Scientist: Which surface of the target, a DUF1488 domain-containing protein from Burkholderiaceae, does this antibody Fv cover?

The target sequence is: MAFKQTKGNVTVEACVFPAPGHMFKGALRVTTTRQDRQIQQVTGRGCGRPMRDCAAALALAEAEARRMLGV

The starting design is: VH: QVQLKESGPGLVAPSQSLSITCTVSGFSLTSYDVNWIRQPPGKGLEWLGMISSGGITDYNSALKSRLSITKDNSKSQVFLKMNSLQTDDTARYYCARRADSDTLFNGFGYWGQGTLVTVSA VL: DIQMTQTTSSLSASLGDRVTISCRASHDIGGALNWYQQKPDGTLKLLIYYADILHSGVPSRFSGSGSGTDYSLTISNLEQEDVATYFCQQFKSYPFTFGGGTKLEIK

Backbone model:
């Protein structure tokens, strides 16, 4: 399973999916809960450039997820 | 305003080739990928392939031997060509672009109206 | 290839109802799933991307949920304009694939 951790009201999940030319690109799914723990926002953003190695693209996304959470 | 519009031949005989043009406006083909999707009458949707902003193509492997996607950035046109048509290639053909500037969650947020292509003797 | 299954091909509901449409993937897709609405005239619109993120301009009565292989679209307070066919689509791997669709009718 890919990295998924929560710190405070923010959960970050690292993921990877296909890009043109048989490449892979990492991404983050970021979930923010507001007051009362209701989910108020879910967003996605890309991490780095497309890579041929799927594991490398995922590792980049995992590093960015840890940086975003300060872990 | 982002718009895509497909233009195709309507009726085509078996064994002939299909050519469909997707004309886009409101964005540059140098900035966004364009995808092709088709829907046979009364059936579901099938992704055919795409051409990236940089001109790289990816095709559904089931159709790759018959399919070619090209574009002309200066004319804002993307071209779908398919050889050796059979009656089961009858479908509505769509071109589509992703919804937002974040390229990684590739929901197709902008669709053309689609053009019906009927393959019949 | 990842197969997407919508076991309910059609369903009928009343105005104001809450309906749920299911979608199942043959493999774990990690939330890499979109939902589309196709009106009777063939017009397609993105509703939900990445399992549960509402696309801009889509009414908040639409919501998505799920993980792994099982996903659903929920429509609350059903309105006449919601008469359409709903498709799920995975983007975990090429080729991108769609469910067979669920046609929603209002009695």
């Amino acid at each position: 399973m890919a990295f998924k951790q929560t710190k405070g009201n923010v959960t970050v999940e690292a993921c990877v999916f296909p890009a043109p030319g048989h490449m892979f690109k990492g991404a983050l799914r970021v979930t923010t809960t507001r007051q009362d723990r209701q989910i108020q926002q879910v967003t996605g953003r890309g991490c780095g450039r497309p890579m041929r190695d799927c594991a490398a693209a995922l590792a980049l996304a995992e590093a960015e997820a840890r940086r975003m959470l300060g872990v | 305003q982002v718009q895509l519009k497909e233009s195709g031949p309507g009726l085509v005989a078996p064994s002939q080739s299909l050519s469909i043009t997707c004309t886009v406006s409101g964005f540059s083909l140098t900035s966004y990928d364009v995808n092709w999707i088709r829907q046979p009458p009364g059936k579901g949707l099938e992704w055919l392939g795409m051409i990236s902003s940089g001109g790289i193509t990816d095709y559904n492997s089931a159709l790759k031997s018959r399919l070619s996607i090209t574009k002309d950035n200066s004319k804002s046109q993307v071209f779908l060509k398919m050889n050796s048509l059979q009656t089961d290639d009858t479908a509505r053909y769509y071109c589509a672009r992703r919804a937002d500037s974040d390229t990684l969650f590739n929901g197709f947020g902008y669709w053309g109206q689609g053009t019906l292509v009927t393959v019949s003797a | 290839d990842i197969q997407m299954t919508q076991t309910t091909s059609s369903l009928s509901a009343s105005l104001g109802d809450r309906v749920t449409i299911s979608c199942r993937a043959s493999h774990d897709i990690g939330g890499a799933l979109n939902w589309y609405q196709q009106k009777p005239d063939g017009t397609l619109k993105l509703l939900i991307y990445y399992a549960d993120i509402l696309h801009s301009g889509v009414p908040s009565r639409f919501s998505g949920s799920g993980s792994g292989t099982d996903y659903s679209l929920t429509i609350s307070n059903l309105e006449q304009e919601d008469v359409a066919t709903y498709f799920c689509q995975q983007f975990k791997s090429y080729p991108f694939t769609f469910g067979g669709g669920t046609k929603l009718e209002i009695k």

Colleague: It covers a face of strands bearing Phe17, Ala27, Arg29 and Val42, plus the loop at Pro20 and Gly21. Binder residues carry a VH or VL label, unlabelled residues are the target's, and numbering runs sequentially along each chain. All structures and changes in binding here are computed from modelled interfaces, not measured. Each variant is compared with the template, the best design so far.

Scientist: What happens with VH D33Q, VH F105L and VL Y94I?

Colleague: VH Asp33 grazes Pro20, VH Phe105 has no lasting contact, and VL Tyr94 rests on Pro18. The variant is strongly disfavored by the calculation and has no reliable pose. Losing the ring against Pro18 may matter, but the replacements cannot be judged separately.

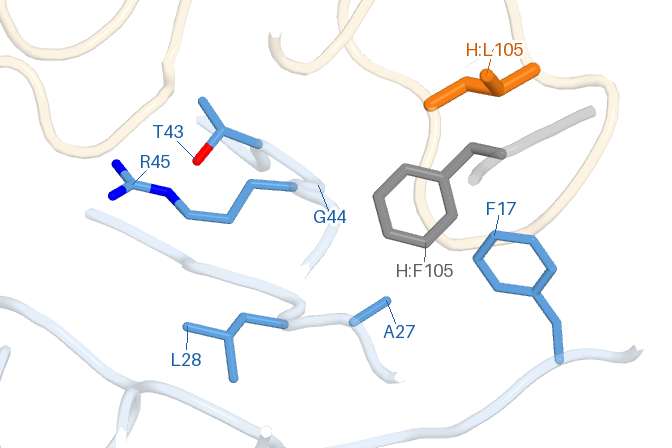
VH F105L is shown with the old side chain gray, the new one orange, and target residues including Phe17, Ala27 and Gly44 blue. Dashes in these pictures mark polar contacts in a single prediction; a bond that most other predictions lack is treated as absent in the text.

Scientist: And VH T103D with VL F91Y?

Colleague: VH Thr103 makes no consistent contact, while VL Phe91 lies against Phe17. Predicted affinity increases, and this becomes the template. VH Asp103 meets Gly44, VL Tyr91 keeps the aromatic contact with Phe17, and VH Phe105 gains Cys15, Ala27 and Leu28. The VH CDR3 loop may sit better against the strands, though either replacement could be responsible.

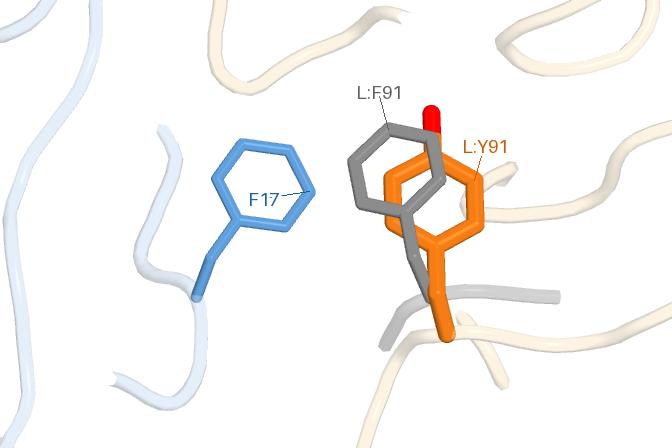
VL F91Y is shown beside target Phe17.

Scientist: What about VH D103S, VH F105P and VL H55Q?

Colleague: VH Asp103 touches Gly44, and VH Phe105 spans Cys15, Phe17, Ala27, Leu28, Arg29 and Gly44. VL His55 has no regular partner on the target. This variant underperforms in silico. VH Ser103 touches Gly44 and Arg45, but VH Pro105 retains only Phe17, and VL Tyr50 loses its hydrogen bond to Glu13. Proline probably covers too little of the surface that the ring occupied.

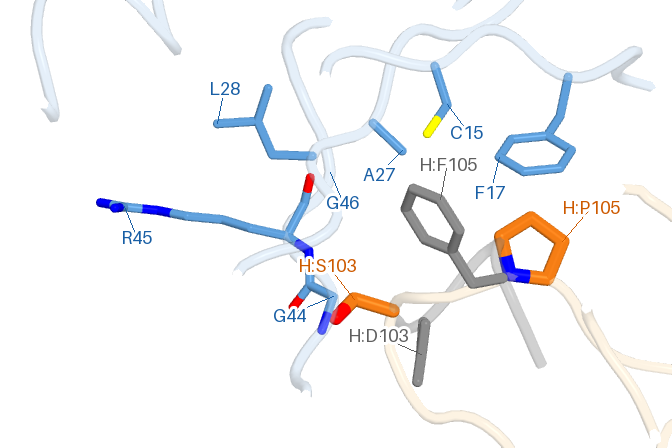
VH F105P and D103S appear with target residues including Phe17, Gly44 and Arg45.

Scientist: How do VH D103Y, VH F105Y and VL S93V fare?

Colleague: VH Asp103 and VH Phe105 both lie against Gly44, while VL Ser93 only brushes Pro18. Predicted affinity decreases sharply, with no dependable placement. Extra bulk in the VH loop might crowd the strands, but there are no trustworthy contacts to confirm that.

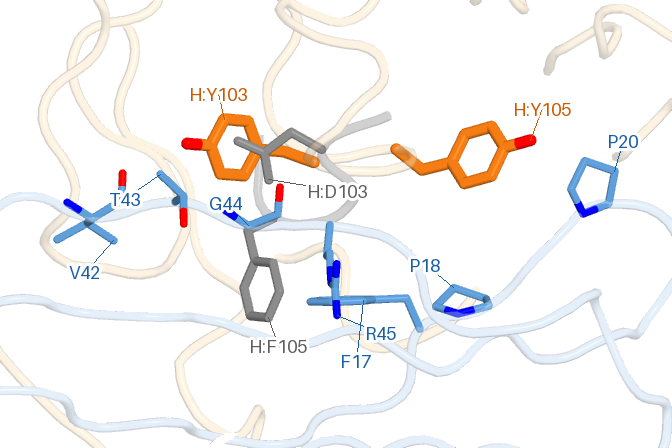
VH F105Y and D103Y are overlaid on the template's pose near target Phe17, Thr43 and Gly44.

Scientist: What follows from VH D103S with VL Y50Q?

Colleague: VH Asp103 sits on Gly44. VL Tyr50 hydrogen-bonds to Glu13 and also lies against Cys15, Phe17 and Arg29. The pair is expected to hurt considerably, and the pose is uncertain. Since VH Ser103 allowed a defined pose earlier, suspicion falls on the glutamine, which can hydrogen-bond but lacks tyrosine's broad face.

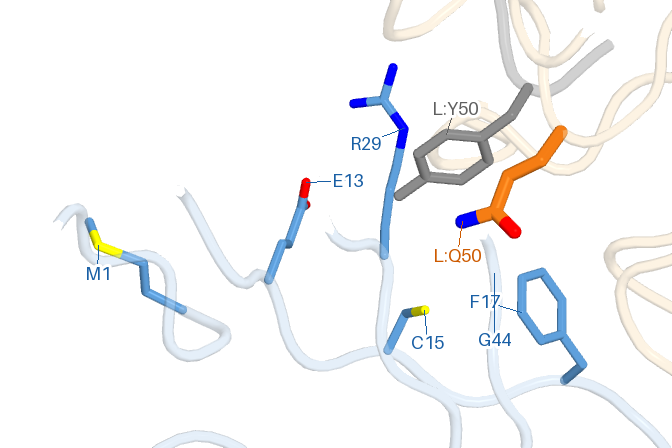
VL Y50Q is drawn with target residues including Glu13, Phe17 and Arg29.

Scientist: Suppose VH D103S comes with VH F105L and VL A32H?

Colleague: VH Asp103 meets Gly44, VH Phe105 covers the patch around Ala27, and VL Ala32 just reaches Phe17. The calculation strongly disfavors this variant and finds no convincing pose. Leucine may cover less of the patch, or histidine may crowd Phe17.

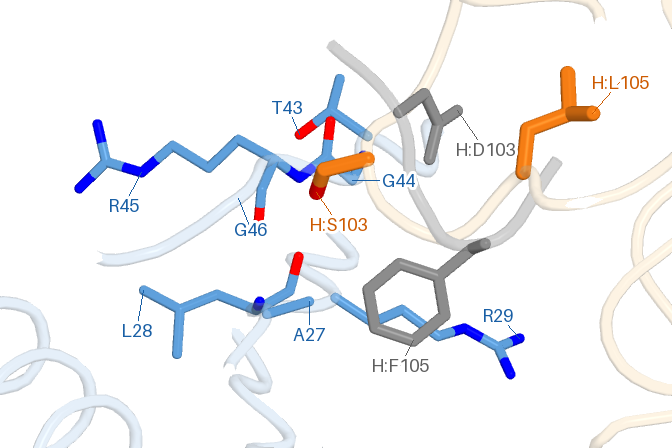
VH F105L and D103S are superimposed on the template's pose beside target Ala27, Arg29 and Gly44.

Scientist: And VL Y50V with VL Y94E?

Colleague: VL Tyr50 engages Glu13, Cys15, Phe17 and Arg29, and VL Tyr94 covers Pro18. The variant underperforms badly in silico, leaving its contacts unresolved. Valine's side chain cannot hydrogen-bond, and glutamate is a poor match for a nonpolar proline ring, so either could contribute.

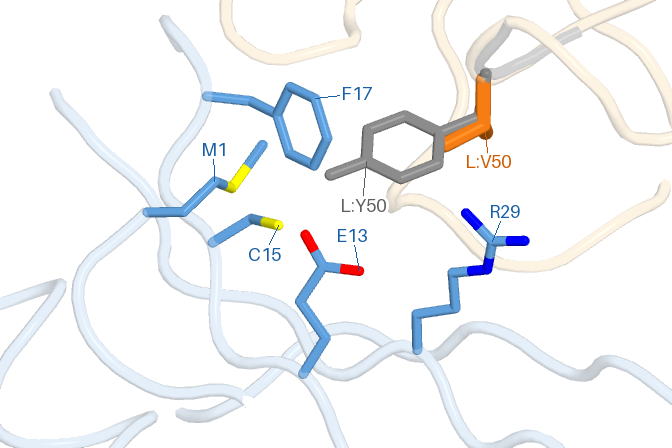
VL Y50V is placed on the template's pose near target Glu13, Cys15, Phe17 and Arg29.

Scientist: What do VH D103T and VL K92H do?

Colleague: VH Asp103 contacts Gly44, whereas VL Lys92 skims Val16 and Pro18. Predicted affinity decreases greatly, and no clear pose emerges. Returning to threonine may undo part of the earlier gain, but these modest contacts don't explain so large a drop.

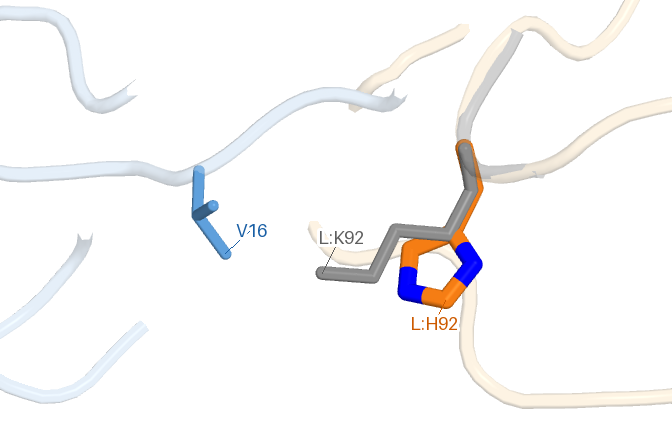
VL K92H is overlaid on the template's pose next to target Val16.

Scientist: How about VH R98K and VH N106K?

Colleague: Neither VH Arg98 nor VH Asn106 touches the target consistently. The variant is favored by the calculation, so both replacements enter the template. The lysines make no steady contact either. An effect on loop shape or charge is possible, but the contacts offer no explanation.

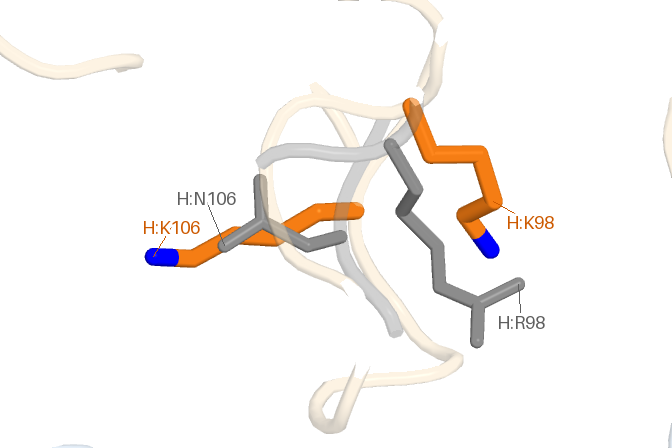
VH R98K and N106K are shown with no target residue close enough to draw.

Scientist: What comes of VH D103S with VH F105I?

Colleague: VH Asp103 still meets Gly44, and VH Phe105 still spreads across Phe17, Ala27, Arg29 and their neighbors. These replacements are expected to hurt greatly, and the binder cannot be placed reliably. Isoleucine branches near the backbone and may fit poorly, suggesting that hydrophobicity alone is insufficient here, though the serine could share the blame.

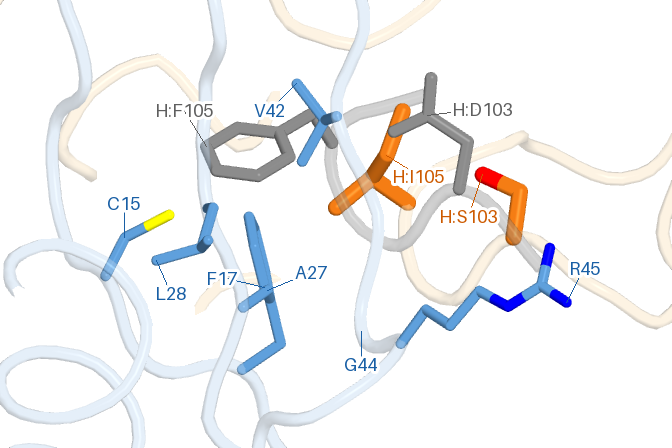
VH F105I and D103S appear near target Phe17, Ala27 and Gly44.

Scientist: And VH I56L, VH L104Y and VL Y94A?

Colleague: VH Ile56 rests on Pro20, VH Leu104 on Phe17, Lys25 and Ala27, and VL Tyr94 on Pro18. The variant is heavily disfavored by the calculation, with no settled pose. Alanine probably leaves Pro18 uncovered. That fits the other variants lacking VL Tyr94, although none changes it alone.

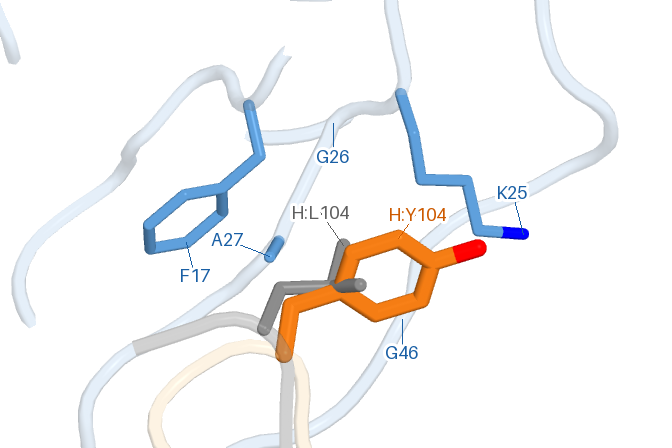
VH L104Y is drawn with target residues including Phe17, Lys25 and Ala27.

Scientist: What about VH I56V, VH F105E and VL D52L?

Colleague: VH Ile56 touches Pro20, VH Phe105 covers its patch on the strands, and VL Asp52 forms a salt bridge with Arg29. This variant outperforms in silico and becomes the template. VH Glu105 keeps Phe17, Arg29 and Gly44 as neighbors and now supplies the salt bridge to Arg29. VL Leu52 only grazes Ile39, and VH Val56 stays on Pro20.

Around them, VH Asp103 shifts its packing from Gly44 to Thr43, VH Leu104 leaves Lys25 and gains a backbone-to-backbone hydrogen bond with Gly44, VL Tyr50 reaches Val42, and VH Ser52 leaves Pro20. Moving the arginine's partner into VH CDR3 plausibly anchors that loop along the strand, though no replacement can take sole credit.

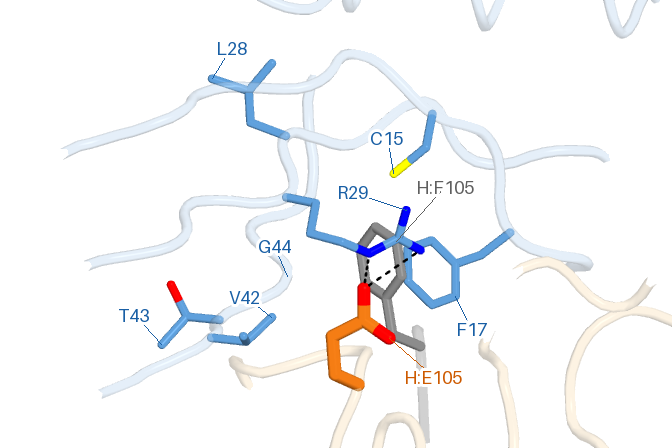
VH F105E is shown among target residues including Phe17, Arg29 and Gly44.

Scientist: How do VH L104Y, VH E105L and VL K92A compare?

Colleague: VH Leu104 touches Phe17 and bonds to the Gly44 backbone, VH Glu105 pairs with Arg29, and VL Lys92 brushes Pro18. Predicted affinity decreases steeply. VH Tyr104 keeps the leucine's contacts and adds Lys25, Ala27 and Gly46, while VL Ala92 remains peripheral. VH Leu105 touches the same residues as the glutamate but cannot form its salt bridge. With VL Asp52 already gone, leaving Arg29 unpaired is the likeliest cost.

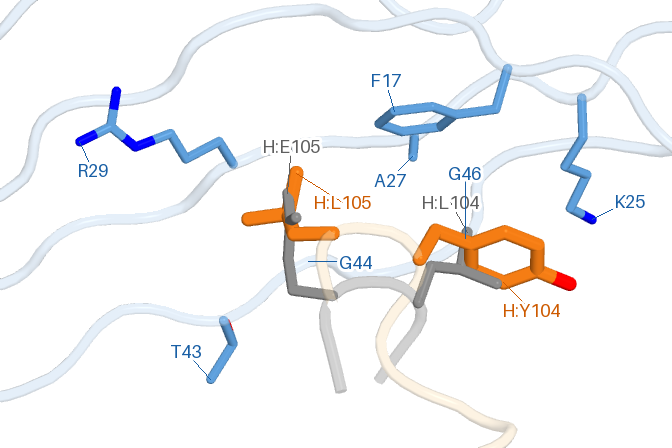
VH L104Y and E105L appear with target Phe17, Lys25, Arg29 and Gly44.

Scientist: And VH V56S with VL Y91F?

Colleague: VH Val56 lies on Pro20 and VL Tyr91 on Phe17. The variant underperforms by a wide margin in silico. VL Phe91 retains Phe17, but VH Ser56 merely skims Gly21, and the binder shifts. Despite some new contacts elsewhere, VH Asp58 loses Pro20, and VH Asp103 loses Thr43 and its hydrogen bond to the Gly44 backbone. Weaker nonpolar cover on Pro20 may drive the shift, though the missing tyrosine hydroxyl could also matter.

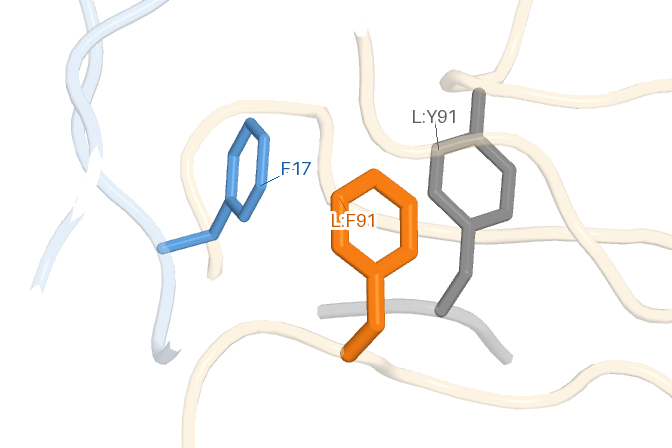
VL Y91F is shown next to target Phe17.

Scientist: What happens with VH L104F and VL K92F?

Colleague: VH Leu104 engages Phe17 and the Gly44 backbone, and VL Lys92 lightly touches Pro18. The pair is expected to hurt. VH Phe104 preserves the leucine's interactions and also reaches Lys25 and Gly46, while VL Phe92 still hardly meets Pro18. The contacts don't explain the decline, but again a larger side chain here comes with wider contact and no predicted benefit.

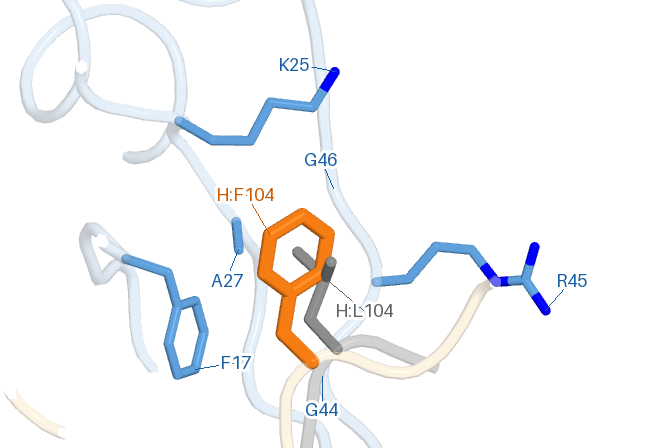
VH L104F is drawn near target Phe17, Lys25, Gly44 and Gly46.

Scientist: Which design is best overall?

Colleague: The template carrying VH I56V, R98K, T103D, F105E and N106K with VL D52L and F91Y. It far outperforms the starting design in silico, and its interface is predicted with confidence.

Its sequence is: VH: QVQLKESGPGLVAPSQSLSITCTVSGFSLTSYDVNWIRQPPGKGLEWLGMISSGGVTDYNSALKSRLSITKDNSKSQVFLKMNSLQTDDTARYYCARKADSDDLEKGFGYWGQGTLVTVSA VL: DIQMTQTTSSLSASLGDRVTISCRASHDIGGALNWYQQKPDGTLKLLIYYALILHSGVPSRFSGSGSGTDYSLTISNLEQEDVATYFCQQYKSYPFTFGGGTKLEIK

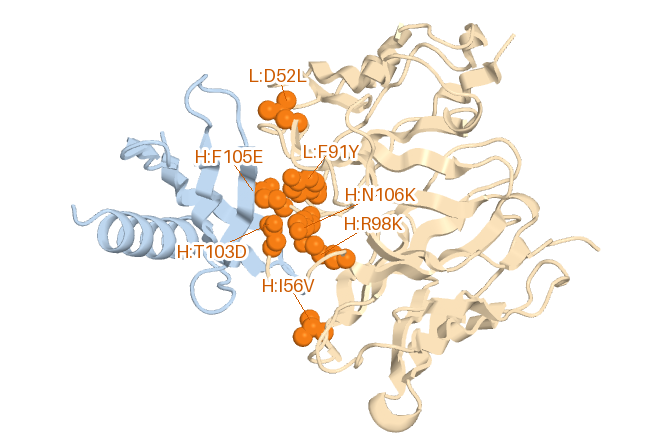
The whole final complex shows the target in pale blue, the binder in pale orange, and side chains that differ from the start as orange spheres.

Scientist: So what does this target want from a binder?

Colleague: The predictions favor an acidic partner for Arg29, here VH Glu105, beside a loop that hydrogen-bonds to the Gly44 backbone through VH Asp103 and the main chain of VH Leu104. They favor nonpolar and aromatic cover on Phe17, from VH Leu104 and VL Tyr91. Pro20 suits the nonpolar VH Met50 and VH Val56, with VH Asp58 bonding to the Gly21 backbone. VL Tyr94 lays its ring along Pro18, Ala19 and Pro20, while VL Tyr50 covers Arg29 and joins VL Ile53 on Val42.

Because the replacements come in groups, the cautions are inferences. The predictions argue against stripping the rings from VL Tyr50 or VL Tyr94, putting a small polar residue at VH 56, giving up the aspartate at VH 103, enlarging VH Leu104 to an aromatic, or leaving Arg29 without a negative charge beside it.